Engineer: The target is the iron ABC transporter substrate-binding protein from Nostocales, possibly one domain of it. What is chemically hard about this site?

Analyst: It mixes two characters. A short helix offers greasy leucine, phenylalanine and methionine side chains, beside a loop holding cysteines, while lysines sit around them. A binder has to cover the greasy part and also answer the positive charge.

Engineer: These are the sequences, with residues numbered sequentially along each chain.
Target: MGNITFVKENQEVIAADGANLRQKALQNNIDIYKLFGKMMNCGGYGQCGCCVVEVVEGMENLSPRTDAENRLLKKKPENCRLACQTLVNGPVSVVTKP
Starting antibody, VH and VL: VH: EVQLVESGGGLVQPGGSLRLSCAASEFTVSSSIISWVRQAPGKGLEWVSVIDDTGSTYYADSVKGRFTISRDNSKNTLYLQMNSLRAEDTGVYYCARYEFGSSGYWGQGTLVTVSS VL: DIQMTQSPSSLSASVGDRVTITCQASQDDNSFKNWYQQKPGKAPKLLIFDVDMLLTGVPSRFSASGSGTDFTFTISSLQPEDIATYYCHQGGDDSATFGQGTRLEIK

Predicted structure:
Amino acid sequence: MGNITFVKENQEVIAADGANLRQKALQNNIDIYKLFGKMMNCGGYGQCGCCVVEVVEGMENLSPRTDAENRLLKKKPENCRLACQTLVNGPVSVVTKP
Amino acid sequence: EVQLVESGGGLVQPGGSLRLSCAASEFTVSSSIISWVRQAPGKGLEWVSVIDDTGSTYYADSVKGRFTISRDNSKNTLYLQMNSLRAEDTGVYYCARYEFGSSGYWGQGTLVTVSS
Amino acid sequence: DIQMTQSPSSLSASVGDRVTITCQASQDDNSFKNWYQQKPGKAPKLLIFDVDMLLTGVPSRFSASGSGTDFTFTISSLQPEDIATYYCHQGGDDSATFGQGTRLEIK
Repeated sequence: MGNITFVKENQEVIAADGANLRQKALQNNIDIYKLFGKMMNCGGYGQCGCCVVEVVEGMENLSPRTDAENRLLKKKPENCRLACQTLVNGPVSVVTKP
Repeated sequence: EVQLVESGGGLVQPGGSLRLSCAASEFTVSSSIISWVRQAPGKGLEWVSVIDDTGSTYYADSVKGRFTISRDNSKNTLYLQMNSLRAEDTGVYYCARYEFGSSGYWGQGTLVTVSS
Repeated sequence: DIQMTQSPSSLSASVGDRVTITCQASQDDNSFKNWYQQKPGKAPKLLIFDVDMLLTGVPSRFSASGSGTDFTFTISSLQPEDIATYYCHQGGDDSATFGQGTRLEIK
């Protein structure tokens, strides 16, 4: 069990270990997509770079980067993850729409 | 097949008003993100406005305060209310819908001419 | 709004030529940088999303790249059906902007 802190939204969400970050955000009405990302996202299948979050704290509590993330985030800072590819296994703080 | 049909364009004097319509078929406007894009004769594209699936609205700086995007779900139609029209608002107005993996769906356009 | 400045404004090339169009954003931001094609008398269509992702059905001769404020669109071997005006575009958090366009003609 761990809290996901959405820094911009000033909201904490409780997540069981193995929870998908994108799903938890959407279930709790956290807006993770920029306007054009709302229009063009792949639905969480790791085919686009629309669901980017910046991890401020707790990177060690997240699942390893996937091959999709390595491909889609290669031009982004290393503390960025794709929410659809990220499983949460402990406390973490993220910034949406970085 | 998905279709978007714009209407309501015409000739109007500066300071006047016009309401454009975008009728949609084969998809539901209330659950879609749809935009207005315009193109002055012989010129490039200019984004105008978007309404998202929650009803939030967004405007280019050039039209803020003068244009209002809206939709009527019972008629499956998107609207653009244009007030305080200026000569630089002249152009063909398109409505467009995007979806992942496709080039998007655009109407044929409707011409708005703002002239004395 | 972010300004998108394209170069050149027009371009004439022969079938088989490599064509390059550049685009510069007025600020380095995190908006999506996209490329559209508009053929004469037709509505525009999106070719490339988010810098370099080709959409389904877009021929592999089209590509794009870039980072920061500088973005490039390339046709590796120009075909007659590629006659069009090409636009760079940014789609951001609450706004979008097109470049002024590059008209491409065949010699």

Analyst: Structures and outcomes here are all computed, not measured: a structure prediction model's interface score is used to infer what each sequence change does. In the starting model, VH Phe100 reaches target Met40, Asn41, Cys42, Gln47 and Cys48, VL Phe32 covers Lys34, Phe36, Gly37 and Cys50, and VH Asp52 and VL Asp93 form salt bridges with Lys38 and Lys97.

Engineer: The first candidate carries VL Gly91Arg, in CDR-L3. Does it compromise recognition of the target?

Analyst: Yes, recognition is predicted to be badly compromised. Gly91 only grazes target Phe36, and the model finds no settled placement for Arg91. Probably a large side chain doesn't fit where glycine had none. The starting design stays the current lead.

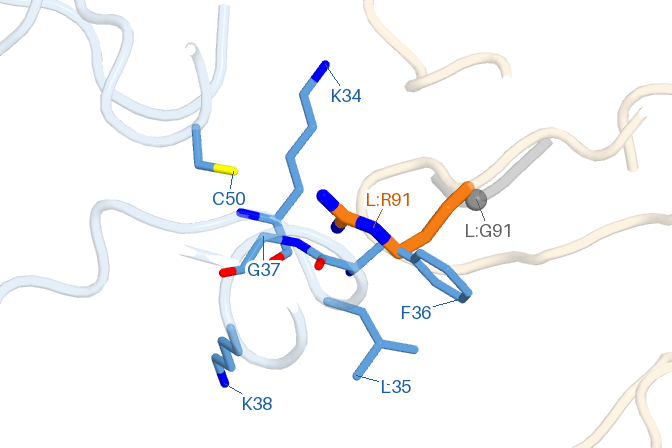
Close-up of VL Gly91Arg laid onto the earlier design's pose, with the old side chain gray, the new one orange and target residues Lys34 to Lys38 and Cys50 blue. In every panel, a dashed line is a polar contact in that particular model; the discussion ignores those that don't recur across predictions.

Engineer: Next is VH Tyr98Phe/VL Ser95Leu, one swap in each chain's third CDR. Is this candidate predicted to improve on the current lead?

Analyst: Yes, an improvement is predicted. VH Tyr98 sits against target Met39 and Met40; Phe98 keeps only Met39. VL residue 95 merely brushes Leu35 before and after. Elsewhere, VH Trp47 gains Met39, VL Phe49 gains Cys48 and VL Asp93 gains contact with Lys34, while VL Phe32 loses Lys34 and Gly37. Less polar side chains may suit this greasy surface, but the swaps come together, so neither earns the credit. Both carry forward.

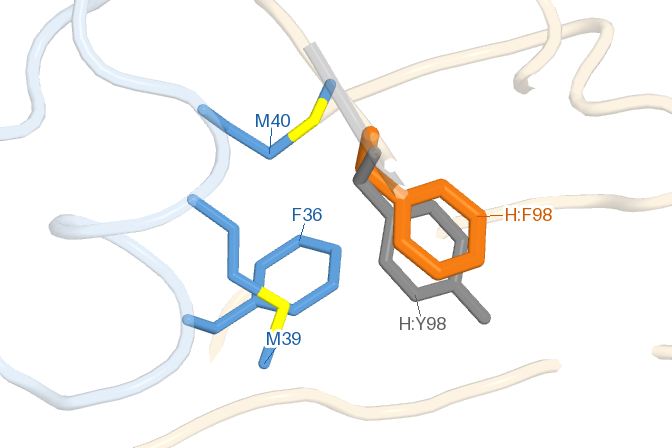
Close-up of VH Tyr98Phe with target residues Phe36, Met39 and Met40.

Engineer: Now VL His89Phe/Gly92Trp, both in CDR-L3. Does this candidate bind more tightly than the current lead?

Analyst: No, less tightly, by prediction. Phe89 keeps His89's contact with target Phe36. Gly92 pairs backbone to backbone with Leu35 and Phe36; Trp92 keeps only the Phe36 bond, though it adds contact with Lys34. The backbone hydrogen bond from VL Asn30 to Lys34 also goes. Trp92's bulk may disturb the loop, but the pair isn't separated. The lead is unchanged.

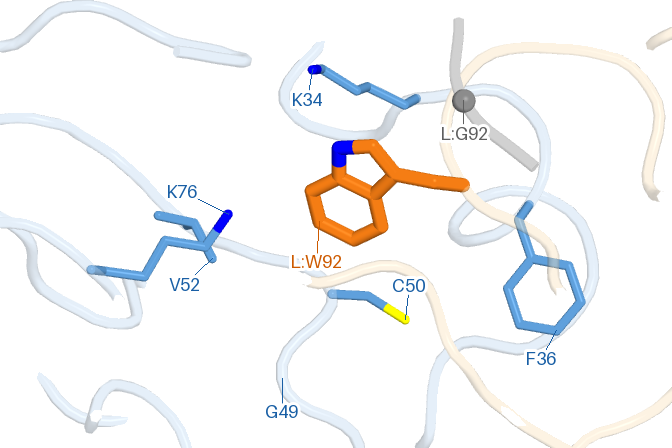
Close-up of VL Gly92Trp with target residues including Lys34, Phe36 and Cys50.

Engineer: If the binder carried VH Asp52Glu/VL Asp52Glu, in the two CDR2 loops, would its binding get stronger?

Analyst: No, it is expected to stay about the same. VH Glu52 keeps the salt bridge with target Lys38 and adds contact with Leu35; VL Glu52 keeps its salt bridge with Lys74. Conserved charge plausibly explains the small effect. Neither swap is carried forward.

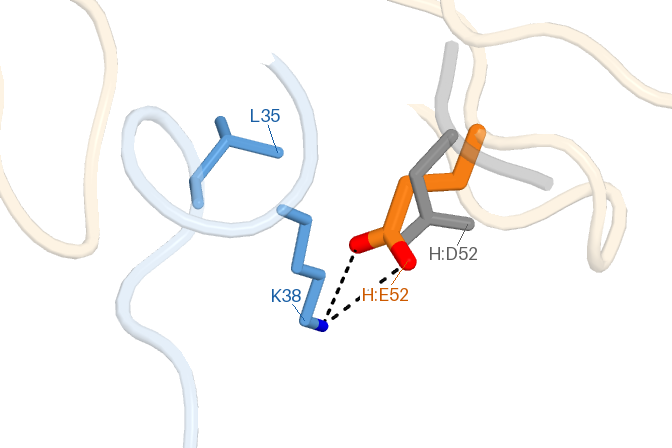
Close-up of VH Asp52Glu with target residues Leu35 and Lys38.

Engineer: If the VL Phe32Trp candidate, changed in CDR-L1, were made, would it lose grip on the target?

Analyst: Yes, its grip is predicted to loosen. Trp32 still covers target Phe36 and Cys50, as Phe32 does. The losses lie nearby: VL Asn30's backbone bond to Lys34 and VL Asp93's salt bridge with Lys97. Trp is larger, so it may be crowding its neighbors. Phe32 stays.

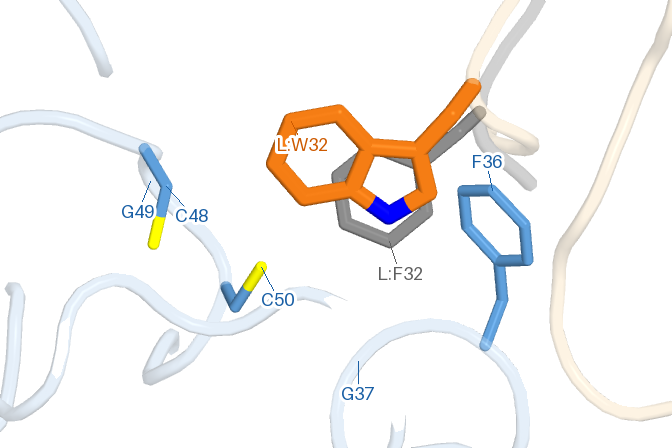
Close-up of VL Phe32Trp with target residues Phe36, Gly37, Cys48, Gly49 and Cys50.

Engineer: VL Phe49Met/Gly92Thr pairs a framework position with CDR-L3. Does it compromise recognition?

Analyst: Yes, recognition is predicted to suffer. Phe49 touches target Phe36, Met40 and Cys48; Met49 holds only Met40. Thr92 loses Gly92's backbone bonds to Leu35 and Phe36, and VL Asp93's salt bridge with Lys97 disappears too. Met lacks Phe's aromatic ring, which may matter, but the two swaps can't be told apart. The current lead stands.

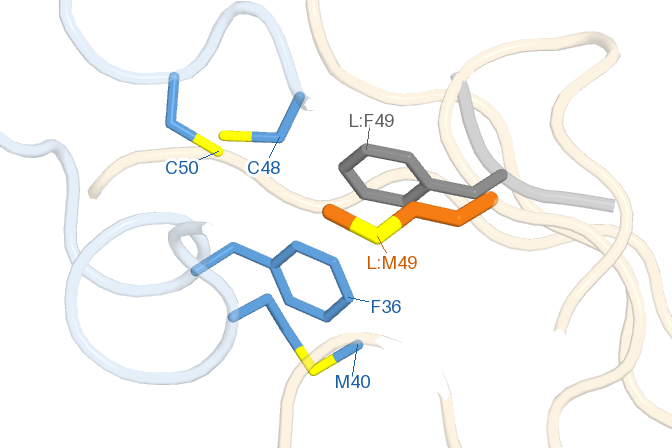
Close-up of VL Phe49Met with target residues Phe36, Met40, Cys48 and Cys50.

Engineer: Is VL Asp93His, again in CDR-L3, predicted to improve on the current lead?

Analyst: No, it is a predicted step backward. Asp93 touches target Lys34, its side chain hydrogen-bonds to Leu35's backbone, and it forms a salt bridge with Lys97. His93 only rests against Lys97. The likely reason is the lost negative charge among lysines. Asp93 stays.

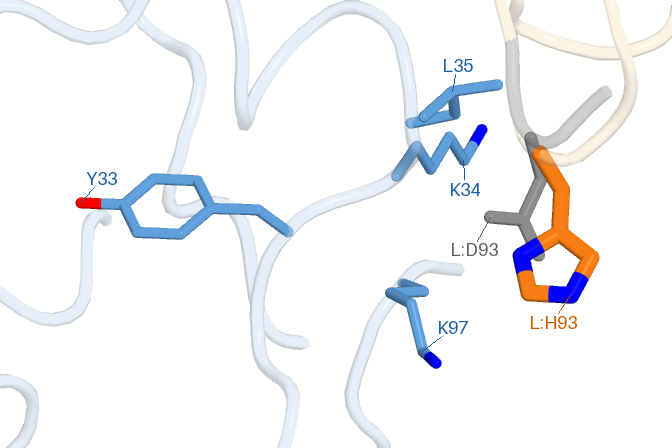
Close-up of VL Asp93His with target residues Tyr33, Lys34, Leu35 and Lys97.

Engineer: Then VH Gly101Lys/Ser103Thr, both in CDR-H3. Does this candidate bind more tightly?

Analyst: Yes, more tightly, by prediction. The new contacts don't explain why: neither original residue holds the target steadily, Lys101 just skims Met40, and Thr103 has no steady contact. Elsewhere the changes are mixed. VL Phe32 gains Gly37, Leu55 gains Met40 and Ala96 gains Phe36, while VL Asn34 loses Phe36 and Phe49 loses Phe36 and Cys48. Both swaps join the lead, their separate effects unknown.

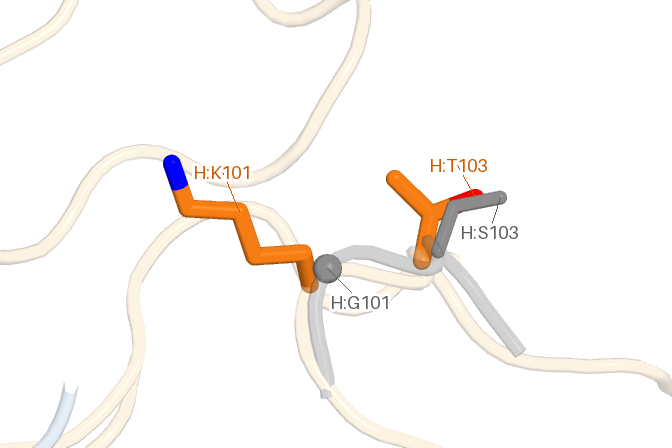
Close-up of VH Gly101Lys/Ser103Thr, with no target residue close enough to be drawn.

Engineer: If the binder carried VL Phe32Gln/Met53Leu, in CDR-L1 and CDR-L2, would binding get stronger?

Analyst: No, it is predicted to weaken. Phe32 covers target Phe36, Gly37 and Cys50, and Gln32 only skims them. Met53 sits against Cys48; Leu53 has just a slight touch on Gln47. Polar, non-aromatic Gln probably suits the greasy patch poorly, though Met53Leu may share the blame. The lead is unchanged.

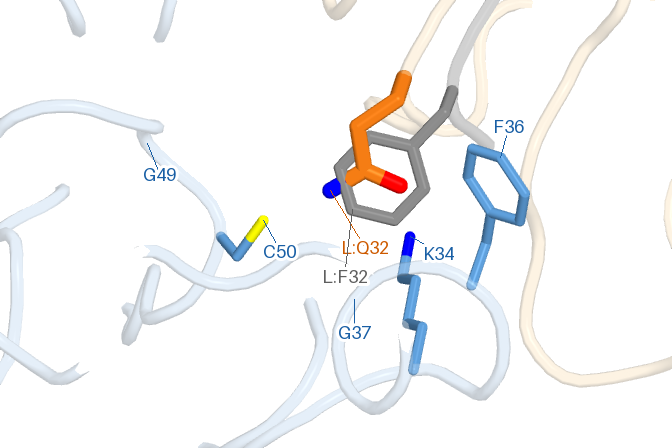
Close-up of VL Phe32Gln with target residues Lys34, Phe36, Gly37, Gly49 and Cys50.

Engineer: If VL Asp93Trp were made, would that candidate lose grip?

Analyst: Yes, its grip is predicted to loosen greatly. Asp93 contacts target Lys34 and Lys97 and forms a salt bridge with the latter; Trp93 has no reliable placement in the model. As with His93, the acid's charge is missing, a plausible cause. Asp93 remains.

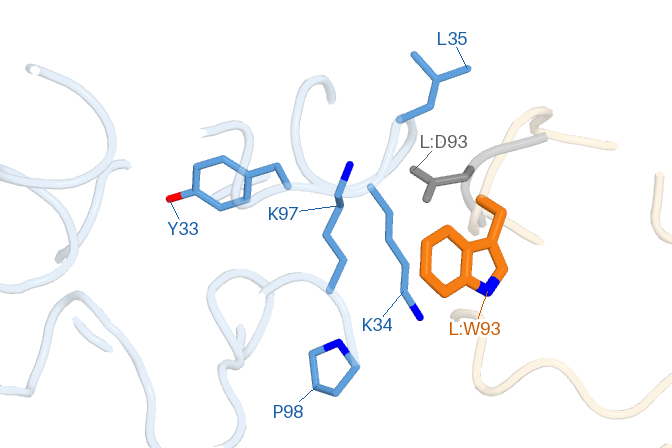
Close-up of VL Asp93Trp with target residues Tyr33, Lys34, Leu35, Lys97 and Pro98.

Engineer: Does VL Leu55Met, in CDR-L2, compromise recognition?

Analyst: No, recognition is predicted to improve. Both Leu55 and Met55 rest against target Met40, so the listed contacts don't account for the gain. Met's longer, flexible side chain may simply fit better there. Here the swap stands alone, so the predicted gain is its own, and Met55 joins the lead.

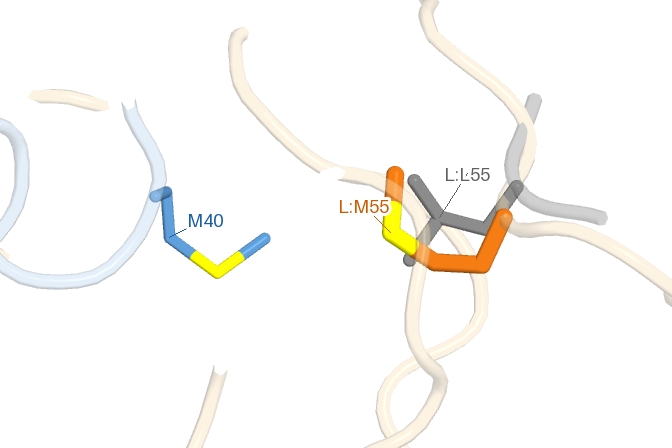
Close-up of VL Leu55Met with target residue Met40.

Engineer: Is VL Asp94Ser, next door to Asp93, predicted to improve on the current lead?

Analyst: No, the two are predicted to be roughly equal. Asp94 lightly touches target Leu35 and Phe36, and Ser94 lightly touches Phe36. With so little contact at stake, a small effect is unsurprising. Asp94 stays.

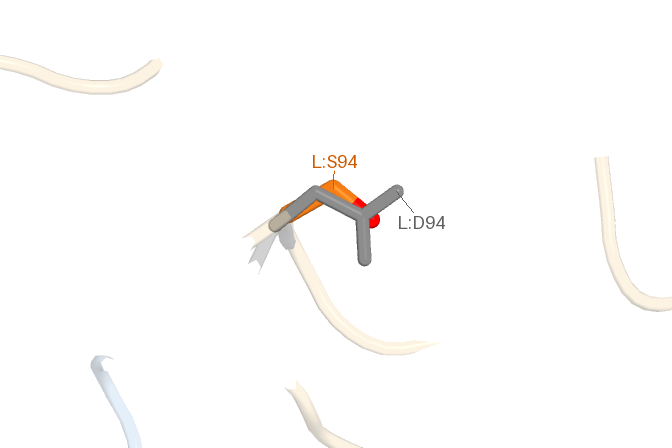
Close-up of VL Asp94Ser, with no target residue close enough to be drawn.

Engineer: VH Phe98Tyr/Phe100Val changes two CDR-H3 positions. Does it bind more tightly than the current lead?

Analyst: No, far less tightly, by prediction. Tyr98 keeps target Met39 and Met40. Phe100 spans Met40, Asn41, Cys42, Gln47 and Cys48, whereas Val100 retains only Cys42; VH Val50 also loses Met39. Val is probably too small to cover that surface, but Phe98Tyr could contribute. Both phenylalanines stay.

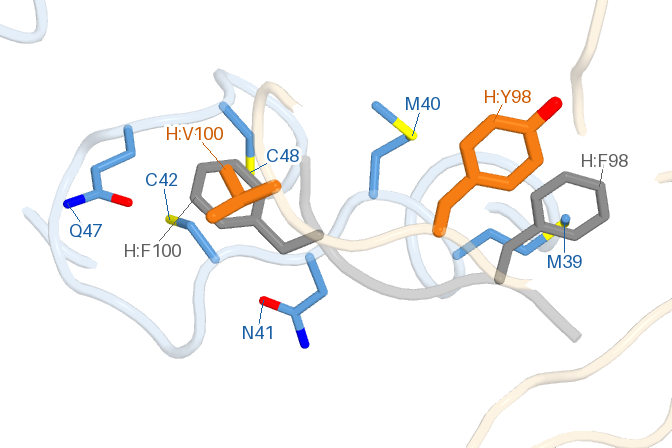
Close-up of VH Phe98Tyr/Phe100Val with target residues Met39 to Cys42, Gln47 and Cys48.

Engineer: If the binder carried VL Phe32His/Gly91Asp, would binding get stronger?

Analyst: No, it is predicted to weaken greatly. Phe32 covers target Lys34, Phe36, Gly37 and Cys50; His32 keeps only Cys50. Asp91 gains contact with Phe36, yet VL Gly92 loses its backbone bond with Leu35, and Asn30's backbone bond moves from Lys34 to Lys76. A more polar ring at 32 and added size at 91 may both hurt. The lead is unchanged.

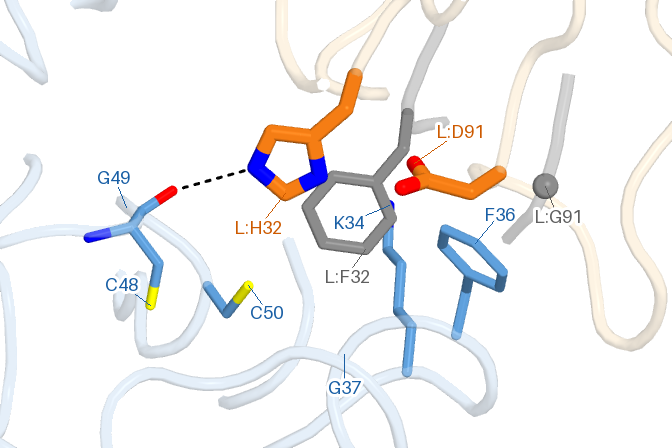
Close-up of VL Phe32His/Gly91Asp with target residues including Lys34, Phe36, Gly37 and Cys50.

Engineer: If VL Phe32Leu/Ala96Val were made, would it lose grip?

Analyst: Yes, its grip is predicted to loosen greatly, and the whole pose shifts. Leu32 keeps only target Phe36, while Val96 holds Phe36 and adds Met39. VH Trp47 loses Phe36, VH Val50 loses Met39, and VL Asn30 loses its backbone bond to Lys34. A new salt bridge from VL Asp28 to Lys75 doesn't compensate. Leu is greasy but not aromatic, a possible reason, though Ala96Val is not ruled out. Neither swap is kept.

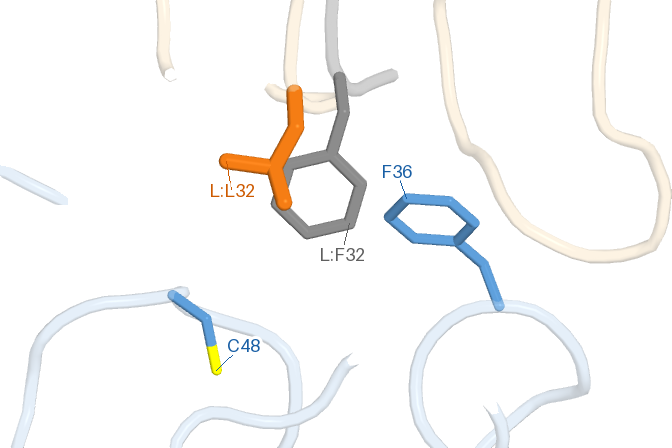
Close-up of VL Phe32Leu, with the old binder laid onto the new pose and target residues Phe36 and Cys48.

Engineer: And VL Phe32Trp/Gly91Met: does it compromise recognition?

Analyst: Yes, severely, by prediction. Trp32 keeps target Phe36, Gly37 and Cys50 but loses Lys34, and Met91 gains Phe36. VL Asn30's backbone bond to Lys34 and Asp93's contact and salt bridge with Lys97 vanish. Added bulk at both positions is a likely cause; Phe32Trp alone was already predicted to hurt an earlier lead. The current lead stands.

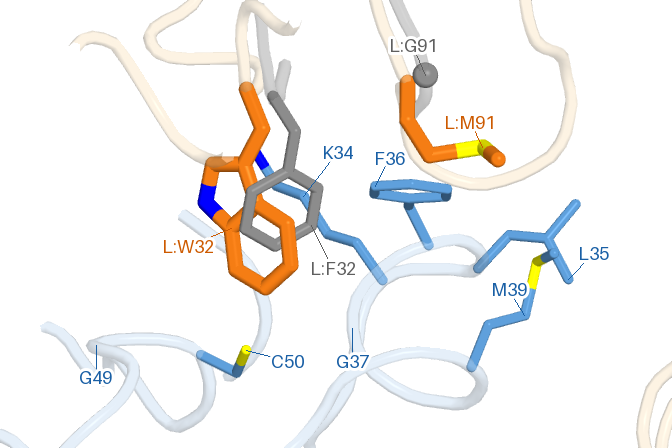
Close-up of VL Phe32Trp/Gly91Met with target residues including Lys34, Phe36, Gly37 and Cys50.

Engineer: Which design is the overall best, then?

Analyst: The one carrying VH Tyr98Phe/Gly101Lys/Ser103Thr and VL Leu55Met/Ser95Leu. It is predicted to be far better than the start, with moderate confidence in its modelled interface.
Final design, VH and VL: VH: EVQLVESGGGLVQPGGSLRLSCAASEFTVSSSIISWVRQAPGKGLEWVSVIDDTGSTYYADSVKGRFTISRDNSKNTLYLQMNSLRAEDTGVYYCARFEFKSTGYWGQGTLVTVSS VL: DIQMTQSPSSLSASVGDRVTITCQASQDDNSFKNWYQQKPGKAPKLLIFDVDMLMTGVPSRFSASGSGTDFTFTISSLQPEDIATYYCHQGGDDLATFGQGTRLEIK

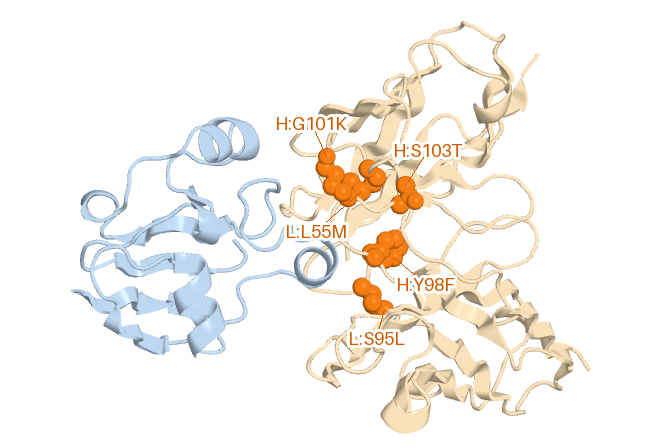
The whole final complex, target pale blue and binder pale orange, with the side chains that differ from the start as orange spheres.

Engineer: What does this target want from a binder?

Analyst: The predictions favor an aromatic, greasy core with acids at its edge. At VL 32 they favor Phe: Trp alone does worse, and Gln, His and Leu do worse in pairs. VH Phe100 has the broadest reach over the methionine and cysteine surface, and a small replacement looks risky, though that test was paired. VH 98 seems to prefer Phe to Tyr, also only from pairs. Met at VL 55, against target Met40, is the clearest single gain.

For charge, VL 93 wants Asp facing Lys97, since both His and Trp fail there. VH 52 wants an acid for Lys38, and Glu appears to serve as well as Asp. VL 91 should stay Gly: Arg alone is strongly disfavored, and Asp and Met fare badly in pairs. Gly92 is best left alone too, as its backbone bonds Leu35 and Phe36, though its swaps were never isolated. VH Ile33, Val50 and Tyr58 also line the greasy patch, but no swap tests them.